Interviewer: How does a small protein grip an exposed strand edge and a greasy patch bordered by acidic residues? That is the problem posed by this cohesin domain-containing protein from a Marinimicrobia bacterium.

The target is: MIKQIFRTHLLVRFAGTVMMIFTLSCADSDYPMDNWIDVPLQELEPPAVFFNPHEINVSVGDTFAVNLYVLQVDNVAGVHLRVQYLRESLQFLDMELGELFIDAFDTLFFWDSTEASYLDVYSFYLADESTYSSGTRSIATAYFRAKNSLDSELIYLRPATRMVTPDNQPITIKSYGIAKINVN

The starting 71-residue minibinder is: MRFKFIIRRKGGVFDIEEFLHGLSRKNTEEFRELFAMIFDILTKKKMDKEEREGLLEYLKQIVKEIAKEEQ

Modelled complex:
Amino acid sequence: MIKQIFRTHLLVRFAGTVMMIFTLSCADSDYPMDNWIDVPLQELEPPAVFFNPHEINVSVGDTFAVNLYVLQVDNVAGVHLRVQYLRESLQFLDMELGELFIDAFDTLFFWDSTEASYLDVYSFYLADESTYSSGTRSIATAYFRAKNSLDSELIYLRPATRMVTPDNQPITIKSYGIAKINVN
Amino acid sequence: MRFKFIIRRKGGVFDIEEFLHGLSRKNTEEFRELFAMIFDILTKKKMDKEEREGLLEYLKQIVKEIAKEEQ
Repeated sequence: MIKQIFRTHLLVRFAGTVMMIFTLSCADSDYPMDNWIDVPLQELEPPAVFFNPHEINVSVGDTFAVNLYVLQVDNVAGVHLRVQYLRESLQFLDMELGELFIDAFDTLFFWDSTEASYLDVYSFYLADESTYSSGTRSIATAYFRAKNSLDSELIYLRPATRMVTPDNQPITIKSYGIAKINVN
Repeated sequence: MRFKFIIRRKGGVFDIEEFLHGLSRKNTEEFRELFAMIFDILTKKKMDKEEREGLLEYLKQIVKEIAKEEQ
């Protein structure tokens, strides 16, 4: 029997349909344009990486989403994020590619949840002469399920978390946001 | 699911996750190392169109060969 893997896959992201809604209605979303990124912008020194929302309240058994974001970055071409989470509290489910490199011709995205205490996320485009990515944009959407009534945090691990420009220059990350996950 | 790898191309979406199902832990680690190496290439030079297409085809071939070895 020949196993054939068909690529007639629509990238089924839970945010795919939602993204079209966001582009159409910036005034009436539960996080409108004037507050579409949670309060952390006022407390973080850019360029930064952070989570949106920065505080989440859920019940045991709930599935929830957290966006990984850059804040006011200039000319980024690649990111490697290492995200710590508490496996006793949260089950990682899936991650979807965000908008950081939506204007690029080719984007590569890879996540790995093999290690017990963190996720690795890589996103980058293959450099071309016309692509620029700057500003405040979503890198990815991470999906979790709350396993236990045990509060925890999502944290970017700094030794591994990095961003680069197309010209092979590291981008200094000035601050790192935390997400608080409260599980009842 | 332990990992996922996606190549998004303008004008179409390509997801190679299905090629990675069933990979052994050894082959998964080798692919992870390859991906880190590609990230280092990005940080060292700009690529022209031919280099980008070559890299993408190389990645697709490696993924297919790794998937074939798991059969």

Designer: The binder pairs its first strand with the target's and lays helices over the target's Leu108, Phe110 and Phe124. All structures and outcomes here are computed, not measured. Each variant faces the incumbent, the best design so far.

Interviewer: Is K4Q a stronger or weaker candidate?

Designer: Weaker, the prediction says. Binder Lys4 forms a salt bridge with target Asp94 and pairs backbones with target Trp111. Neutral glutamine cannot form that bridge, but the variant's pose is too uncertain to confirm a cause.

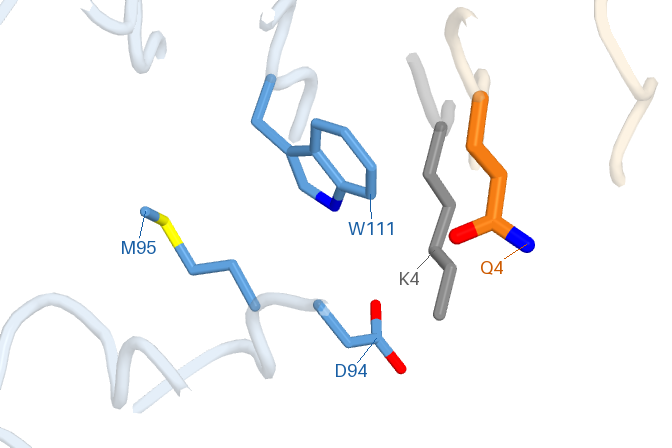
K4Q overlaid on the earlier pose near target Asp94 and Trp111, with the old side chain gray, the new orange and target residues blue. Throughout, dashed lines are the polar contacts of just the one model drawn; some don't hold up in repeat predictions, and the text doesn't count them.

Interviewer: Is complex formation favoured by F5E?

Designer: It is predicted to be disfavoured. Binder Phe5 rests against target Leu108 and Phe110. No reliable pose emerges, though burying a carboxylate there would plausibly be costly.

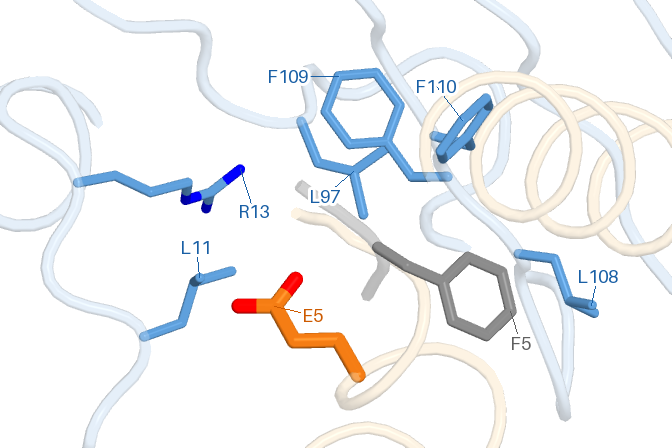
F5E overlaid on the earlier pose near target Leu108 and Phe110.

Interviewer: Would you keep or drop F3W/E33K?

Designer: Keep it; predicted binding improves greatly, making it the incumbent. Binder Trp3 covers target Phe110 and Asp112 as phenylalanine does, with a larger ring, while position 33 has no lasting contact either way. The binder resettles, its Phe39 reaching target Phe110 and its Arg8 hydrogen-bonding to the target's Gly98 backbone. Neither substitution can take sole credit.

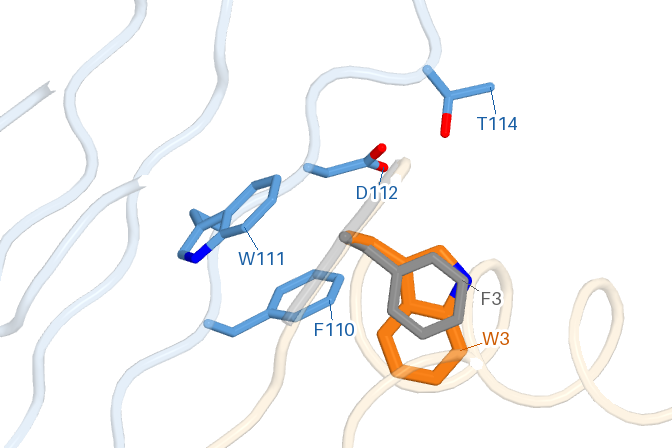
F3W beside target Phe110 and Asp112.

Interviewer: Imagine adding A36K/L42R. How would affinity compare?

Designer: Much lower, in the model. Binder Ala36 only grazes target Phe110 and Tyr122, and lysine leans on Tyr122. Binder Arg42 retains leucine's contact with target Phe124 and adds Ala77. Both put charge against an aromatic patch, which may explain the loss.

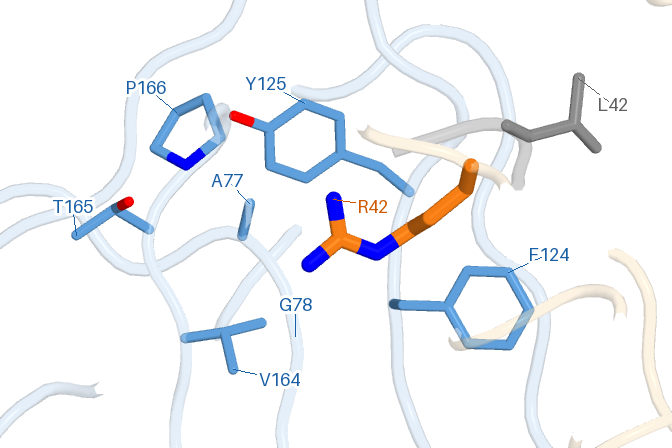
L42R near target Ala77 and Phe124, with the old binder overlaid on the new pose.

Interviewer: Could T28Q boost binding?

Designer: Yes, it is predicted to, and it becomes the incumbent. Neither residue at this binder position touches the target consistently, so contacts don't explain the gain. Glutamine generally suits helices better than threonine, which might help.

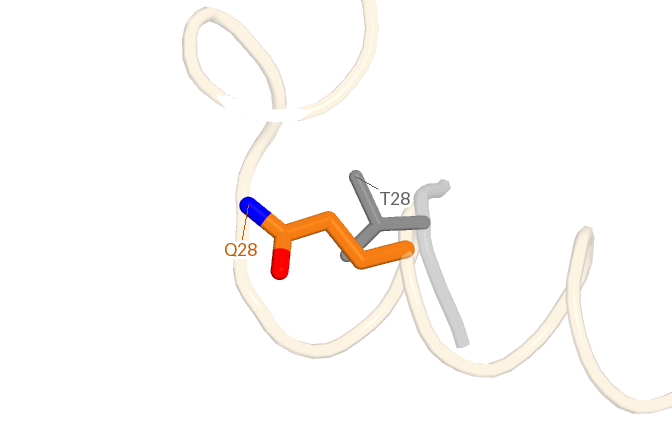
T28Q, with the old binder overlaid on the new pose and no target residue close enough to draw.

Interviewer: I'm considering ordering L42R alone. Better or worse?

Designer: Far worse, by prediction. Binder Arg42 still meets target Phe124 and adds hydrogen bonds to Asn168 and the Tyr125 backbone. But the pose moves, and binder Phe39 leaves target Leu108 and Phe110. The new polar contacts apparently cannot repay the disturbed packing.

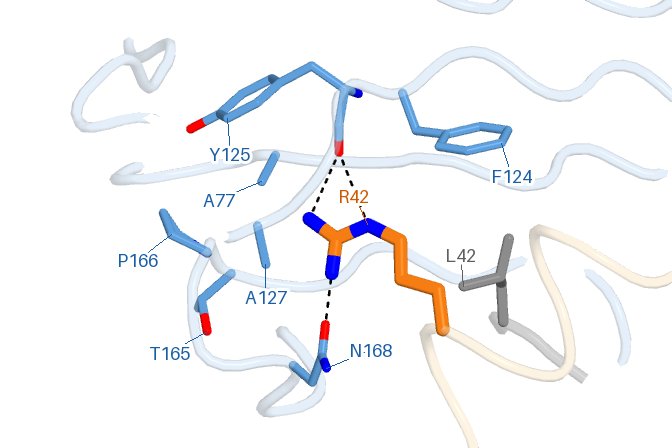
L42R among target Phe124, Tyr125 and Asn168.

Interviewer: Does R32K/T43E make a stronger or weaker candidate?

Designer: Much weaker, the model suggests. In the incumbent, binder Arg32 forms a salt bridge with target Asp112, and binder Thr43 nestles against target His80, Tyr122 and Phe124. The variant has no trustworthy pose, and either substitution could be responsible.

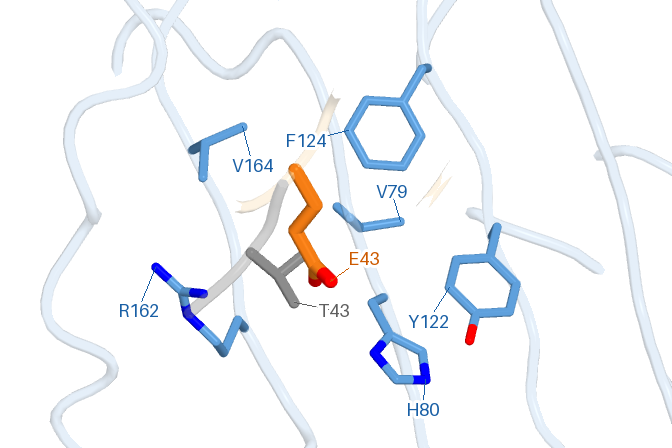
T43E near target His80, Tyr122 and Phe124.

Interviewer: Does W3F/T43E favour the complex or disfavour it?

Designer: It is computed to disfavour it strongly. Binder Phe3 touches the same target residues as tryptophan. Binder Glu43 gains a hydrogen bond to target His80 and a salt bridge with Arg162, but loses threonine's contact with Tyr122. The smaller ring, the cost of stripping water from glutamate, or both may outweigh those gains.

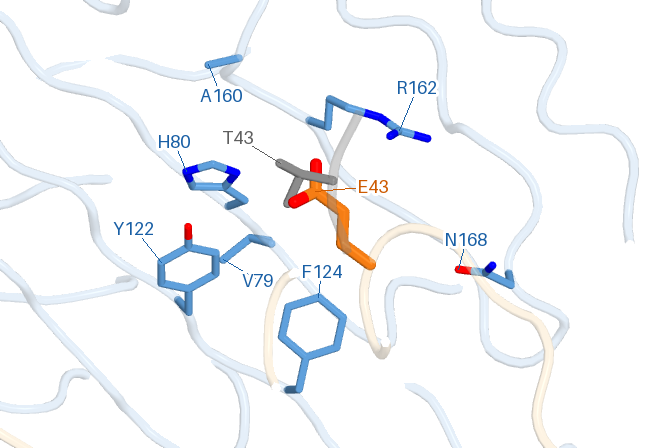
T43E beside target His80, Phe124 and Arg162.

Interviewer: Keep or drop D40Y?

Designer: Either way; predicted binding hardly moves, so the incumbent stays. Binder Asp40 hydrogen-bonds to target Tyr122, which the new tyrosine merely brushes. That bond seems dispensable, or contacts gained elsewhere in the shifted pose compensate.

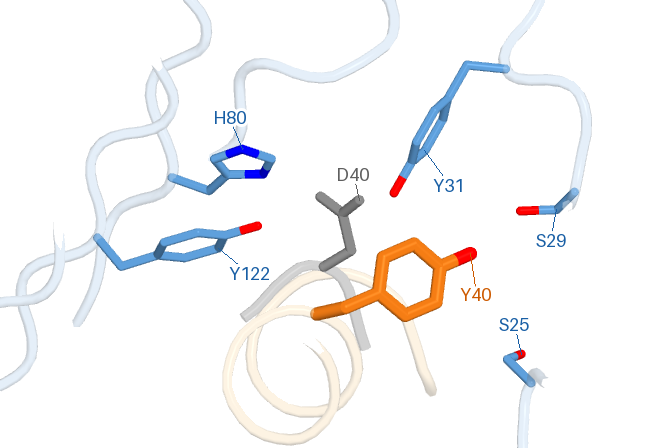
D40Y near target His80 and Tyr122.

Interviewer: Suppose only R52A changes. What happens to affinity?

Designer: It is expected to fall sharply. Binder Arg52 hydrogen-bonds to the backbone of target Ala77 and Tyr125 and lies against Asn168. Alanine has neither the reach nor the side-chain donors, and holds no contact. The arginine probably anchors the third helix.

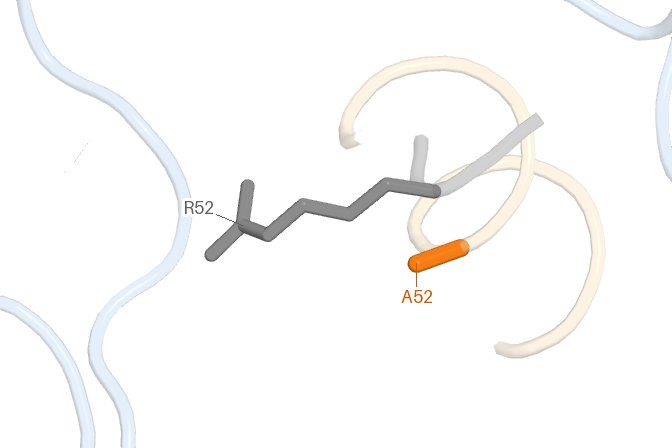
R52A, with the old binder overlaid on the new pose and no target residue close enough to draw.

Interviewer: Might K4W/I62L strengthen binding?

Designer: No, predicted binding weakens. Binder Trp4 preserves lysine's backbone pairing and packing with target Trp111, so the ring brings no new partner. Binder Leu62 gives up isoleucine's contact with target Phe6 and only skims Leu10. The blame cannot be divided.

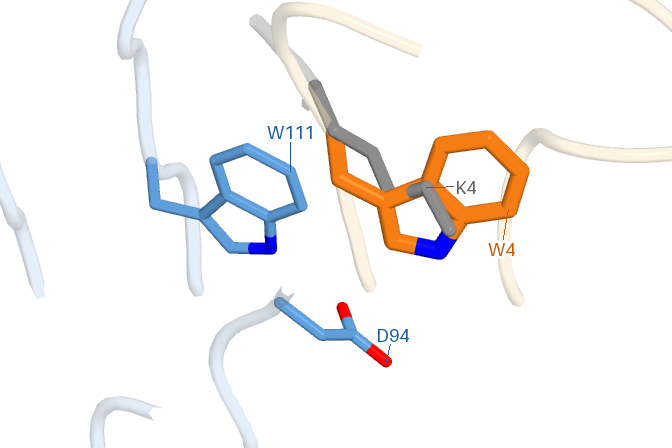
K4W beside target Asp94 and Trp111.

Interviewer: If I order R2Y/R32K, is it better or worse?

Designer: Much worse, as modelled. Binder Tyr2 keeps the backbone bonds to target Ser113, and binder Lys32 keeps the salt bridge with target Asp112. Both, however, lose the arginines' packing against target Thr114, so retaining those polar links seems insufficient.

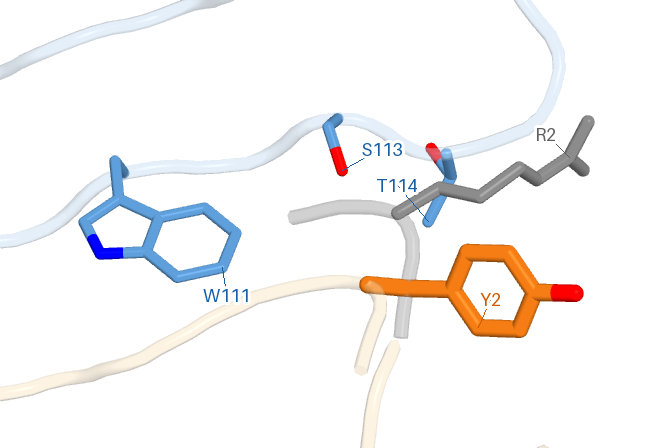
R2Y near target Ser113 and Thr114.

Interviewer: Would M47W/E53T be stronger or weaker?

Designer: Far weaker, the prediction indicates. Binder Trp47 keeps methionine's contact with target Asn168 and adds Ile21, while binder Thr53 loses glutamate's faint touch on target Leu126 and Ala127. The contacts explain little; a bulky loop residue or threonine's poor fit in helices might contribute.

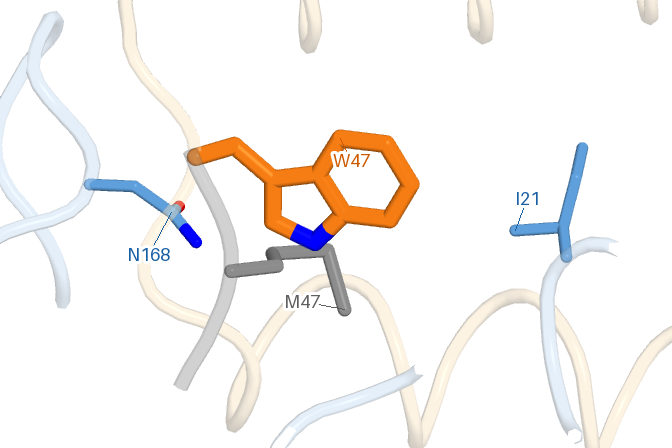
M47W beside target Ile21 and Asn168.

Interviewer: Is association favoured or disfavoured by I7L/M47L?

Designer: Favoured, in the model, so this becomes the incumbent. Binder Leu7 retains isoleucine's contact with target Leu108 and also reaches Asp106, while binder Leu47 stays against target Asn168. Binder Leu56 now meets target Leu108 too. Together, these modest shape changes may improve the fit.

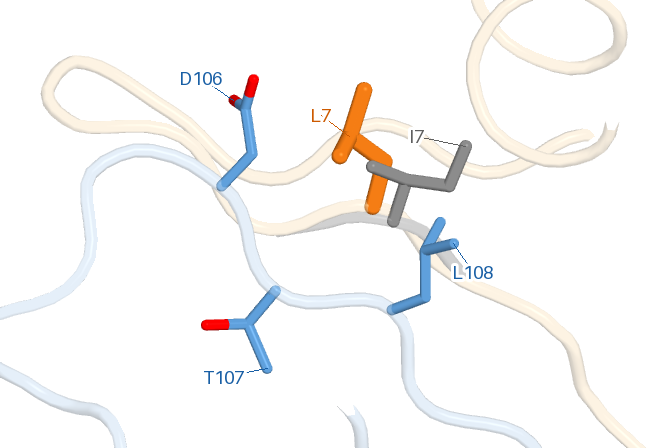
I7L beside target Asp106 and Leu108.

Interviewer: And R2K/T43E, keep or drop?

Designer: Drop it; predicted binding suffers badly. Binder Lys2 loses arginine's hydrogen bond to the target's Thr114 backbone. Binder Glu43 again engages target His80 and Arg162, but loses threonine's contact with Phe124. Every variant carrying T43E fares poorly, which casts suspicion on it, though it never appears alone.

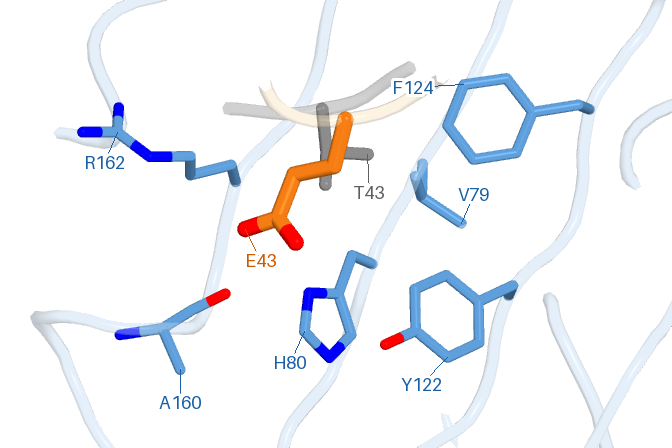
T43E among target His80, Phe124 and Arg162.

Interviewer: Which design comes out best overall?

Designer: The one carrying F3W/I7L/T28Q/E33K/M47L, predicted to be far better than the start, with a confidently modelled interface.

Its sequence is: MRWKFILRRKGGVFDIEEFLHGLSRKNQEEFRKLFAMIFDILTKKKLDKEEREGLLEYLKQIVKEIAKEEQ

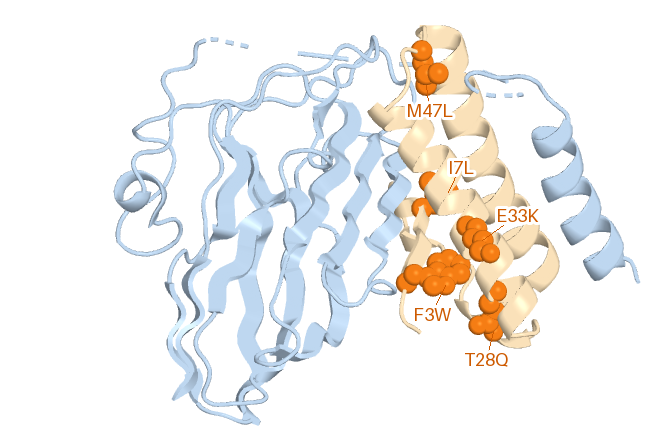
The final complex, with the target pale blue, the binder pale orange and side chains that differ from the start as orange spheres.

Interviewer: What does this target want from a binder?

Designer: The predictions favour a strand that pairs with the target's edge from Phe105 to Ser113, backed by hydrophobic side chains. The binder's Trp3, Phe5, Leu7, Phe35, Phe39, Leu42 and Leu56 together cover the target's Leu108, Phe110 and Phe124.

Around that core, they favour binder Arg52 bonding to the target backbone, and binder Arg9, Lys60 and Arg32 facing target Asp106 and Asp112. Lysine at binder position 4 and glutamine at 28 are preferred, while position 40 looks tolerant. With less certainty, because the substitutions come in pairs, they favour arginine at 2 and 32, threonine at 43 and leucine at 47.

They argue against charge at binder positions 5 and 42, and probably 43, and against trimming Arg52. Extra hydrogen bonds or salt bridges do not guarantee a predicted gain, especially where the hydrophobic packing shifts.